# Reshaping a minibinder against a Lokiarchaeota DUF695 protein

The target is a DUF695 domain-containing protein from a Candidatus Lokiarchaeota archaeon.

Target sequence: MDKHILDYFNGKLYHKETIKNWQLPPFLEEQLGLDEYEYFFFTTSTEKEKHGNNHIHISLFPIKYDLVYLLEVETSTILPKLLHESLNLIKQAGKDIITSTGFCSSENLCYFGIFFSSKNVEQFDNLLDQIKKLENVHDALVFQYSCEGCKQI

Starting binder sequence: NDNSKLKVKEAELIPISQGRAILFITVESDIDDEELSDSEILRIRSGLSGYKVKEIEQLYKREYLYFLQIMFDSDIDDDDIDDFVEDFNKNN

Co-folded model of the target and the binder:
């Protein structure tokens, strides 16, 4: 049992031409900004409160680059200040924040994830060291999403 | 629920870029449900009606405390959030 956010929160990165091939209604293509952005990060999650297990929340996030990373932070509890500090560290590293999510698997074992985009492939060792020094953080790691449909034609 | 007592306990605003921000709040409710109801979320959204709220997501619940993420597609600053918290807690 290794990647808790990846088991819960699905994400895929697409080039705009792949999204165009979905043939969405024109009003949705306009709202997404399909002519303005090259890449889109597609996410799905299950919303249990309102509709049980048959309700899926789908989001598309326009992004500039073909790289998306997930910073996953293992913590004893999820606090607004911890999320604030973590997001600020990512912003200070010059990265584009996409969204965040979180859950707790038990009373004292929680995970939150921050999705961000980067212009270049990186290792993030310094960012991870900074995150691990934050109060209540037990561990942190970075996962890279590959871009499906981003290969050159 | 319309009758539940809600109180914002903590709020942390992160500007992402011009016209975009994320707000994290902790909301206390006197009703012990797994998630905030649609009406409770609407009360929070109504307190932010002057801004473009893209999304409100509940991240976690512990006892009567609900941790929410709110994404904005408008300019918003710490003074705006302080006003929201004060007005919301006064009226809810």
């Amino acid at each position: 049992m290794d990647k808790h956010i990846l088991d819960y929160f699905n994400g895929k990165l697409y080039h705009k031409e792949t999204i165009k091939n979905w043939q969405l209604p024109p009003f949705l293509e306009e709202q997404l900004g399909l002519d303005e952005y090259e890449y889109f990060f597609f996410t799905t999650s299950t919303e249990k409160e309102k509709h049980g297990n048959n309700h899926i929340h789908i989001s598309l996030f326009p992004i500039k680059y073909d790289l998306v990373y997930l910073l996953e932070v293992e913590t004893s509890t999820i606090l607004p200040k911890l999320l604030h500090e973590s997001l600020n560290l990512i912003k200070q590293a010059g990265k584009d924040i996409i969204t965040s999510t979180g859950f707790c698997s038990s009373e004292n074992l929680c995970y939150f994830g921050i999705f961000f985009s980067s212009k270049n492939v990186e290792q993030f060792d310094n960012l991870l060291d900074q995150i691990k020094k934050l109060e209540n953080v037990h561990d942190a790691l970075v996962f890279q999403y590959s871009c499906e449909g981003c290969k050159q034609i | 629920n319309d009758n539940s007592k809600l109180k914002v306990k903590e709020a942390e605003l992160i500007p992402i870029s011009q016209g975009r921000a994320i707000l994290f709040i902790t909301v206390e409710s006197d009703i012990d449900d797994e998630e905030l109801s649609d009406s409770e979320i609407l009360r929070i959204r109504s307190g932010l009606s002057g801004y473009k709220v893209k999304e409100i997501e509940q991240l976690y619940k512990r006892e009567y405390l609900y941790f929410l993420q709110i994404m904005f597609d408008s300019d918003i600053d710490d003074d705006d959030i302080d006003d929201f918290v004060e007005d919301f807690n006064k009226n809810n």

Every structure here, and every verdict on whether a swap helps, harms or preserves binding, is computed rather than measured.

## Round 1

Q: What does Ile14Tyr, in the binder's first strand, do to the starting design?

A: It is predicted to weaken binding, so the starting sequence remains the working design. Ile14 rests against His84 and Leu87 on a target helix. Tyrosine may be too bulky there, but the variant cannot be placed reliably enough to check.

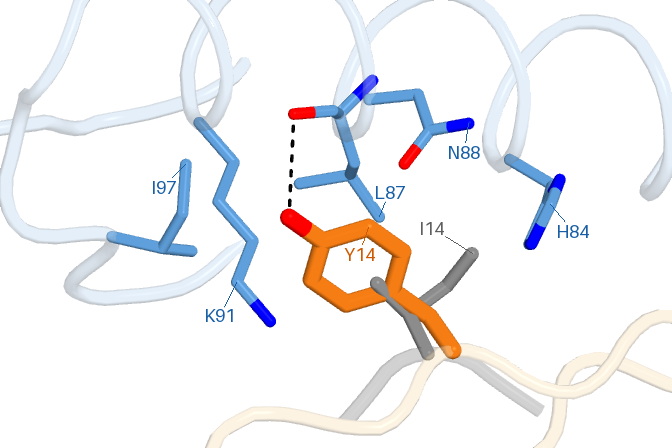
Ile14Tyr, with the old side chain in gray, the new one in orange, and target His84, Leu87, Asn88 and Lys91 in blue. Here and below, any dashes link polar atoms that lie close in one sampled model; the discussion ignores those that don't recur across predictions.

## Round 2

Q: How does Ile14Met fare at the same position?

A: It is predicted to be tolerated, without a gain, so Ile14 stays. Methionine keeps target Leu87 and trades His84 for Lys91. A flexible hydrophobic chain seems to fit where a rigid ring does not.

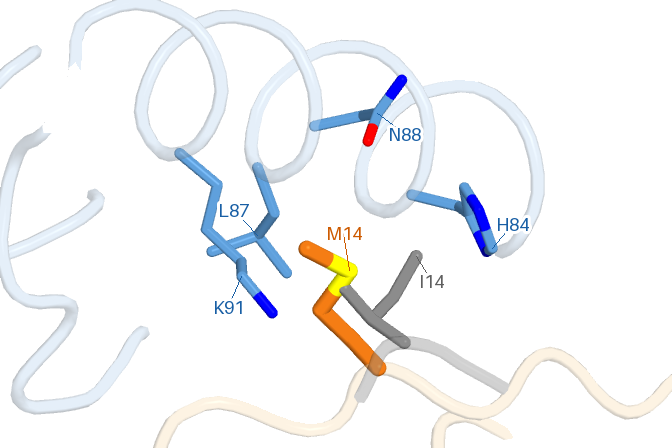
Ile14Met beside target His84, Leu87, Asn88 and Lys91.

## Round 3

Q: What follows from Glu35Asp in a binder loop, Arg62His in the third strand and Gln69Arg in the fourth?

A: The predicted effect is negative, and all are dropped. Binder Glu35 lies against target Glu49, Arg62 only grazes the target, and Gln69 hydrogen-bonds to target Ser100. A long, charged arginine could spoil that bonding, but the variant's placement is uncertain and no swap is isolated.

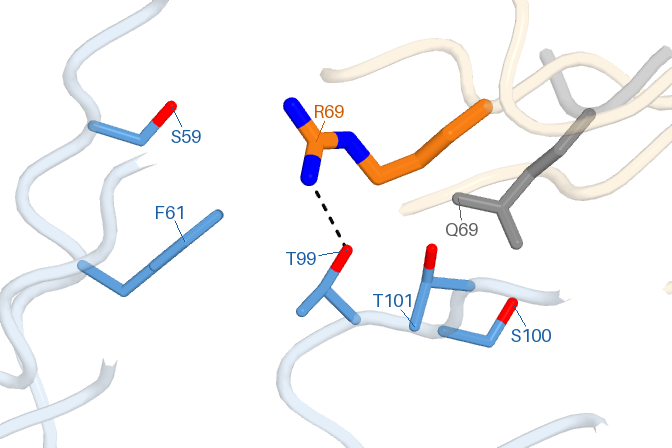
Gln69Arg near target Phe61, Thr99, Ser100 and Thr101.

## Round 4

Q: What about Glu12Tyr, in the binder's first strand?

A: It is predicted to strengthen binding greatly and enters the working design. Glutamate touches target Pro80 and Lys81 and hydrogen-bonds to His84, whereas tyrosine packs against all of them. Nearby, the backbone of binder Leu13 now bonds to target His84, and binder Ile14 reaches target Asn88 and Lys91. The broad ring probably helps seat the strand along the helix.

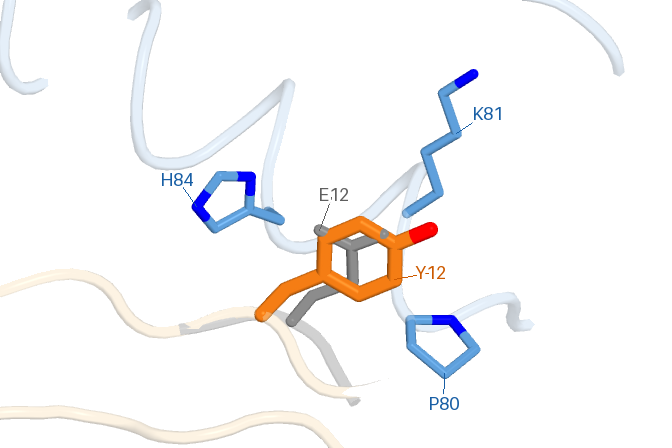
Glu12Tyr with target Pro80, Lys81 and His84.

## Round 5

Q: How does the binder respond to Leu13Val in its first strand, Ala21Ser in its second and Glu34Lys in a loop?

A: The set comes out ahead in the prediction and is carried forward. Val13 keeps the backbone bond to target His84, and position 21 has no lasting target contact either way. Lys34 forms a salt bridge with target Glu49, which glutamate could not do. Binder Ser17 gains contact with target Asp96 and a bond to the Ile97 backbone, while binder Arg20 loses its bond there. The charge pairing may help, but the credit belongs to the set.

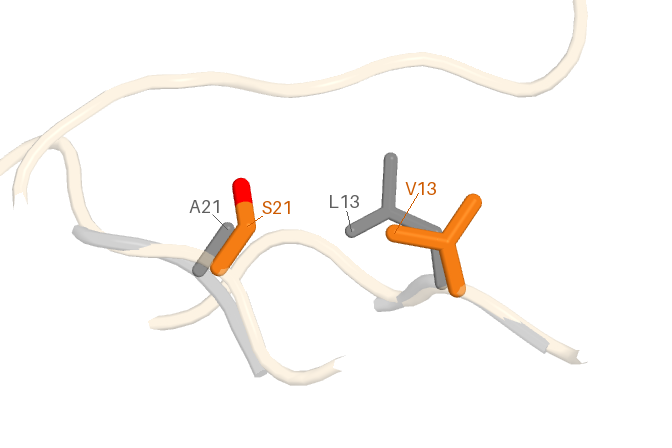
Leu13Val and Ala21Ser, with no target residue near enough to draw.

## Round 6

Q: What happens with Glu10Leu and Ile16Val in the binder's first strand, plus Arg20Asp in its second?

A: They are predicted to be severely damaging and are discarded. Glu10 has no steady partner, but Ile16 leans on target Ile97, and Arg20 meets target Phe61 and bonds to the Ile98 backbone. Shorter side chains may fail to reach, though no dependable model of the complex emerges to show which swap matters.

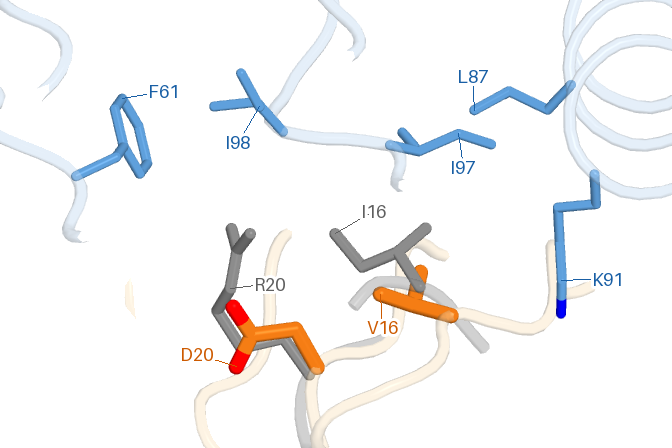
Ile16Val and Arg20Asp, laid onto the earlier design's pose, near target Phe61, Ile97 and Ile98.

## Round 7

Q: Where does Leu59Glu, in the binder's third strand, leave the design?

A: It comes out far behind in the prediction, so Leu59 stays. Leucine covers target Ile78 and Thr101. Glutamate gives up Ile78 and hydrogen-bonds to Thr101 and the Gly102 backbone, while binder Ile14, Arg20 and Phe24 each lose contact with a target partner. The new bonds probably cannot repay the cost of replacing hydrophobic packing with a charge.

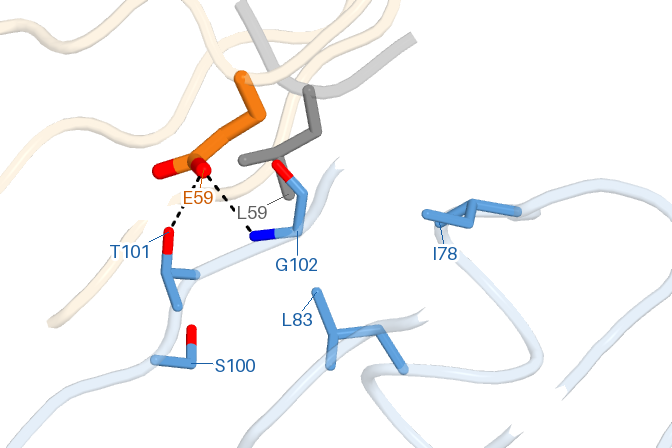
Leu59Glu among target Ile78, Leu83, Thr101 and Gly102.

## Round 8

Q: What is the effect of Tyr12Gln, back in the binder's first strand?

A: It is predicted to impair binding sharply, and Tyr12 is retained. Glutamine still touches target Pro80 and His84 but misses Lys81. Both glutamate and glutamine fall well short of tyrosine, which suggests that the aromatic surface matters more than simply removing a charge.

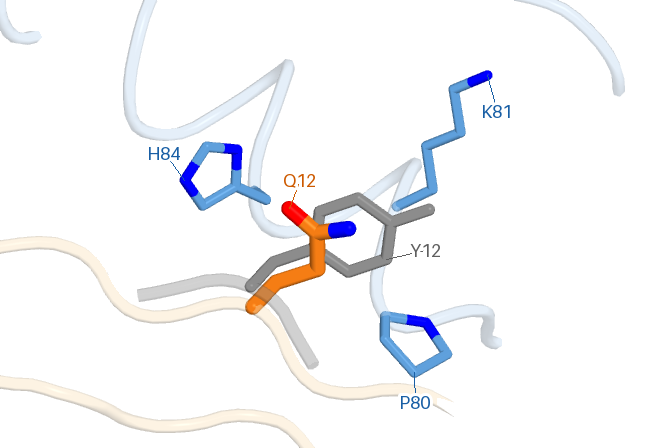
Tyr12Gln with target Pro80, Lys81 and His84.

## Round 9

Q: How does Tyr60Asp, in the binder's third strand, turn out?

A: It is predicted to improve binding and joins the working design. Tyrosine lies across target Thr77, Ile78, Cys104 and Cys110. Aspartate keeps Ile78 and Cys104 and adds a hydrogen bond to the Ile78 backbone. Binder Arg62 gains bonds to target Ser76 and Thr77, and binder Glu57 meets target Thr101, although the salt bridge from binder Lys34 disappears. The smaller residue may let the strand settle against this target loop.

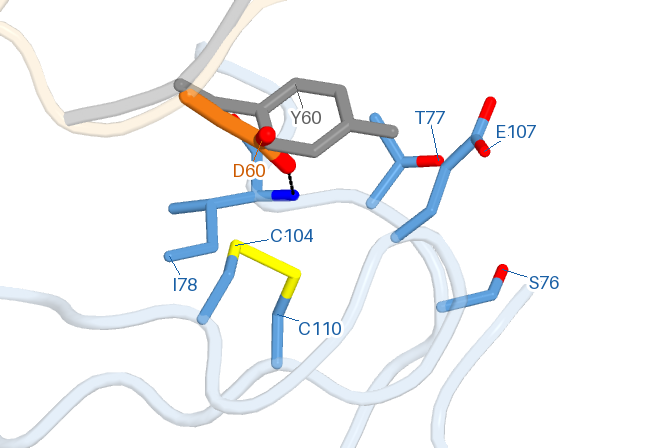
Tyr60Asp beside target Thr77, Ile78, Cys104 and Cys110.

## Round 10

Q: What comes of Arg62Lys, further along that strand?

A: The predicted effect is neutral, and Arg62 stays. Arginine hydrogen-bonds to target Thr77 and the backbones of Ser76 and Glu107, while lysine finds no lasting partner. Either those bonds are worth little, or a new one between binder Gln18 and target Tyr37 compensates.

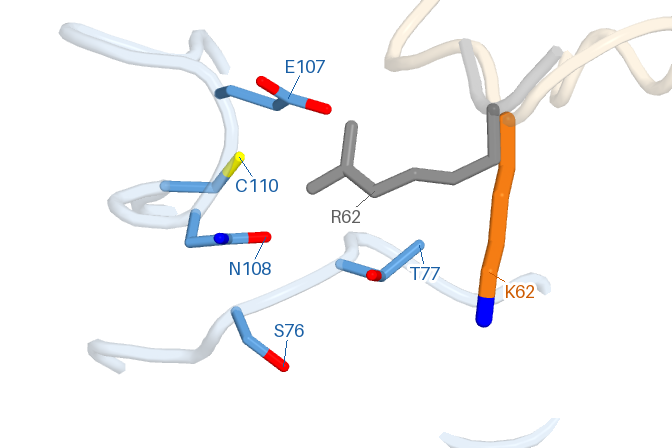
Arg62Lys near target Ser76, Thr77 and Glu107.

## Round 11

Q: What if Pro15Glu in the binder's first strand accompanies Gln69Asn and Met71Leu in its fourth?

A: The trio is predicted to weaken binding greatly and is set aside. In the working design, the Pro15 backbone bonds to target Lys91, Gln69 bonds to target Ser100, and Met71 rests on target Thr99. Losing proline's rigidity or the others' reach could matter, but the variant has no trustworthy bound arrangement to inspect.

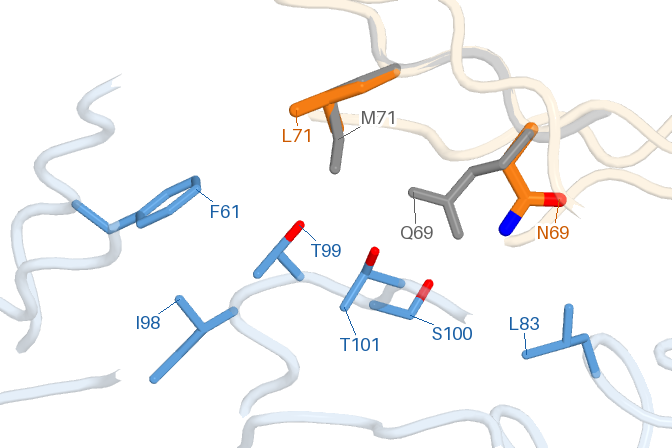
Gln69Asn and Met71Leu, laid onto the earlier design's pose, near target Thr99, Ser100 and Thr101.

## Round 12

Q: How does Arg62Thr, in the binder's third strand, compare?

A: It comes out level in the prediction and is not adopted. Threonine only brushes target Thr77, which binder Asp60 now also touches. Lysine preserves the positive charge and threonine removes it, so charge here appears dispensable too.

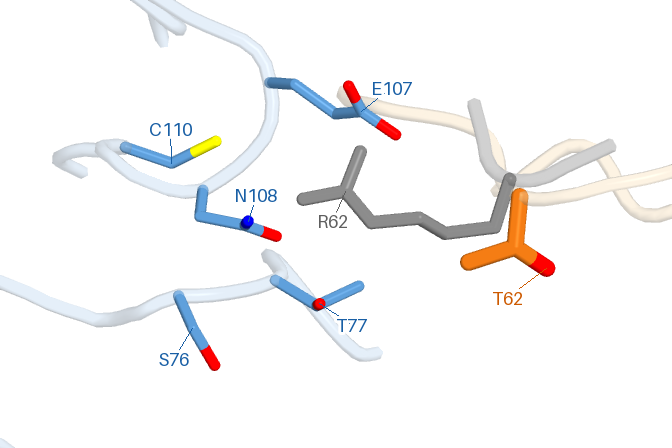
Arg62Thr near target Ser76, Thr77 and Glu107.

## Round 13

Q: What does Ile25Val do in the binder's second strand?

A: Predicted binding is about the same, so Ile25 stays. Either side chain merely skims target Pro80, and trimming a carbon presumably takes little from the interface.

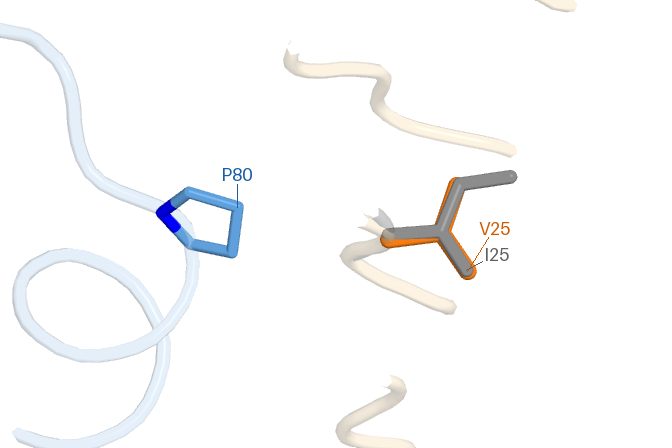
Ile25Val with target Pro80.

## Round 14

Q: What happens when Arg62Tyr puts a ring in the binder's third strand?

A: The swap is predicted to be tolerated, leaving the working design unchanged. Tyrosine makes no persistent target contact, and binder Asp60 again picks up target Thr77. Unlike position 12, this site seems to offer a ring nothing useful to lie against.

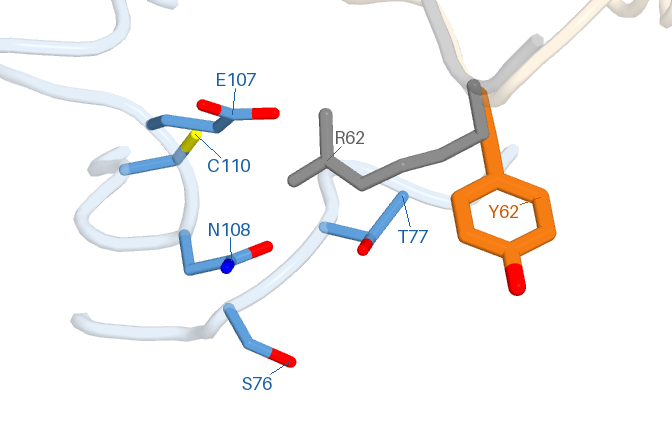
Arg62Tyr near target Ser76, Thr77 and Glu107.

## Round 15

Q: How does the design take Phe24Asp, in the binder's second strand?

A: It finishes about even in the prediction, and Phe24 stays. Phenylalanine touches target Pro80, Leu83, His84 and Leu87, while aspartate keeps only Pro80 and Leu83. Binder Val13 and Ser17 also lose backbone bonds to the target. Some packing appears elsewhere, including binder Ile22 against target Leu87, but the contacts do not explain why the losses cost so little.

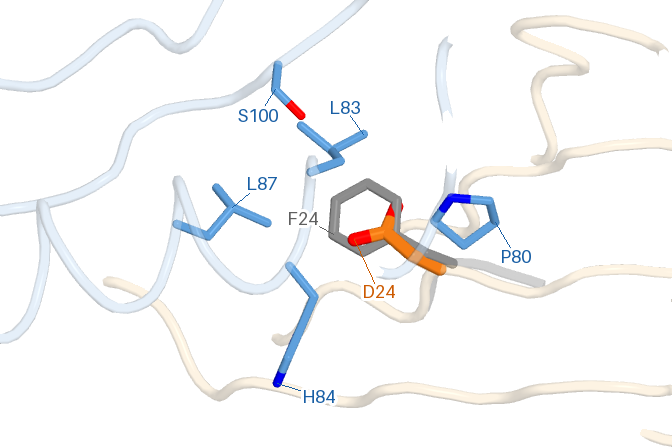
Phe24Asp facing target Pro80, Leu83, His84 and Leu87.

## Round 16

Q: What results from Glu57Tyr, in the binder's third strand?

A: The predicted effect is neutral, so Glu57 is kept. Glutamate touches and hydrogen-bonds to target Thr101. Tyrosine bonds to the target's Gly102 backbone instead, and binder Leu59 loses contact with Thr101. This looks like a roughly equal exchange.

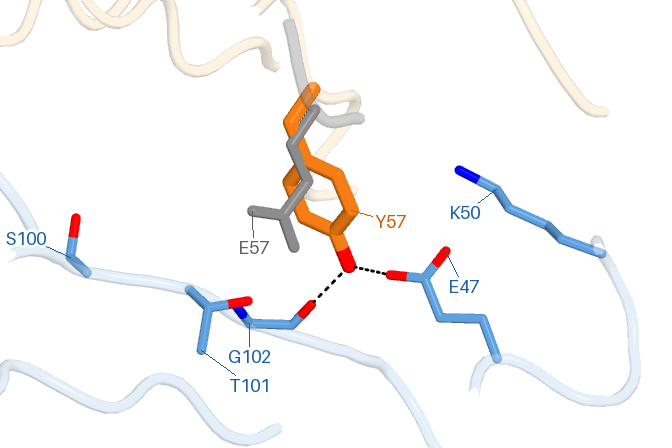
Glu57Tyr near target Glu47, Lys50, Thr101 and Gly102.

## Round 17

Q: What about Glu35Gln in a binder loop, Asp38His in the first helix and Glu57Lys in the third strand?

A: Together they are predicted to be tolerated, but none is carried forward. Gln35 just grazes target Glu49, His38 gives up aspartate's salt bridge with target Lys50, and Lys57 still bonds to target Thr101. The bridge may be dispensable, although opposing effects could cancel within the set.

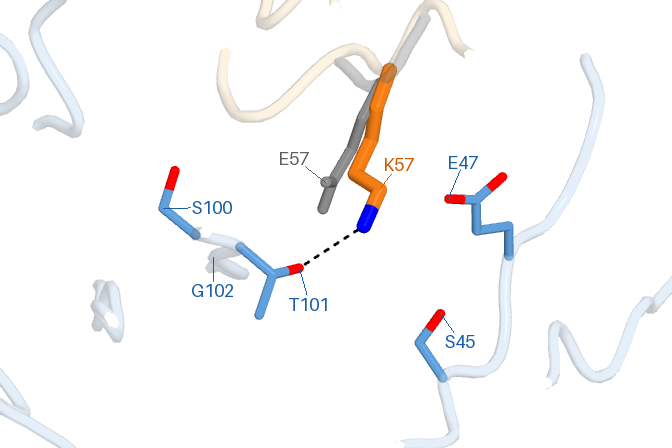
Glu57Lys near target Ser45, Glu47 and Thr101.

## Round 18

Q: How does Arg62Tyr fare alongside Phe67Leu and Met71Pro in the binder's fourth strand?

A: The predicted effect is strongly negative, and the working design stands. Phe67 nestles against target Thr77, Leu79 and Pro80, and Met71 against target Thr99, but the variant cannot be positioned with confidence. Since Arg62Tyr alone is tolerated, suspicion falls on the other swaps. Leucine offers less surface than phenylalanine, and proline lacks the backbone hydrogen used in strand pairing.

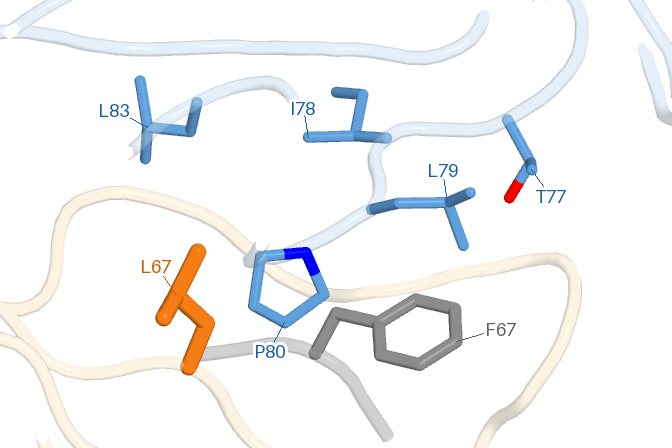
Phe67Leu beside target Thr77, Leu79 and Pro80.

## The design and its lessons

The best design carries Glu12Tyr, Leu13Val, Ala21Ser, Glu34Lys and Tyr60Asp. It comes out far ahead of the start in the prediction, with a confidently modelled interface.

Final binder sequence: NDNSKLKVKEAYVIPISQGRSILFITVESDIDDKELSDSEILRIRSGLSGYKVKEIEQLDKREYLYFLQIMFDSDIDDDDIDDFVEDFNKNN

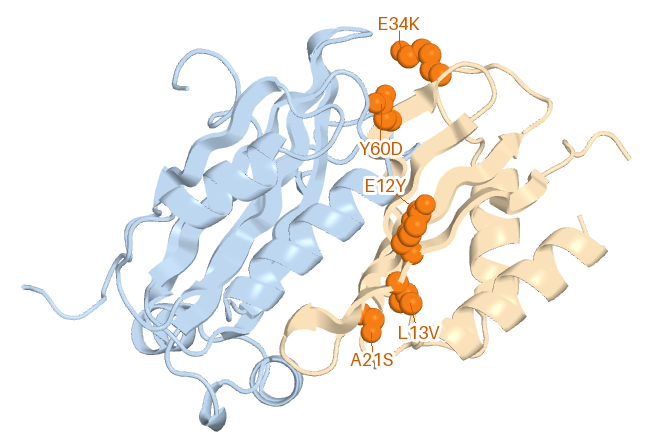
The whole final complex, with the target in pale blue, the binder in pale orange and side chains that differ from the start as orange spheres.

Along the target helix from Pro80 to Lys91, the predictions favor tyrosine at binder position 12 and isoleucine or methionine at 14. Backbone bonds from binder Val13, Pro15 and Ser17 tie the same strand to target His84, Lys91 and Ile97. Around target Ile78, they favor hydrophobic leucine at binder position 59 and a small, hydrogen-bonding aspartate at 60.

Binder Ile16, Arg20, Gln69 and Met71 follow the target strand from Ile97 to Ser100, and binder Phe67 meets target Pro80. Keeping these and Pro15 looks prudent, though the evidence comes only from combined swaps. Binder positions 24, 25, 57 and 62 accept the single swaps tried, so a modelled contact need not be an essential one.

The predictions argue against tyrosine at binder position 14, glutamate at 59, and glutamate or glutamine at 12. More tentatively, they also argue against shortening the side chains along the target strand or putting proline in the binder's fourth strand.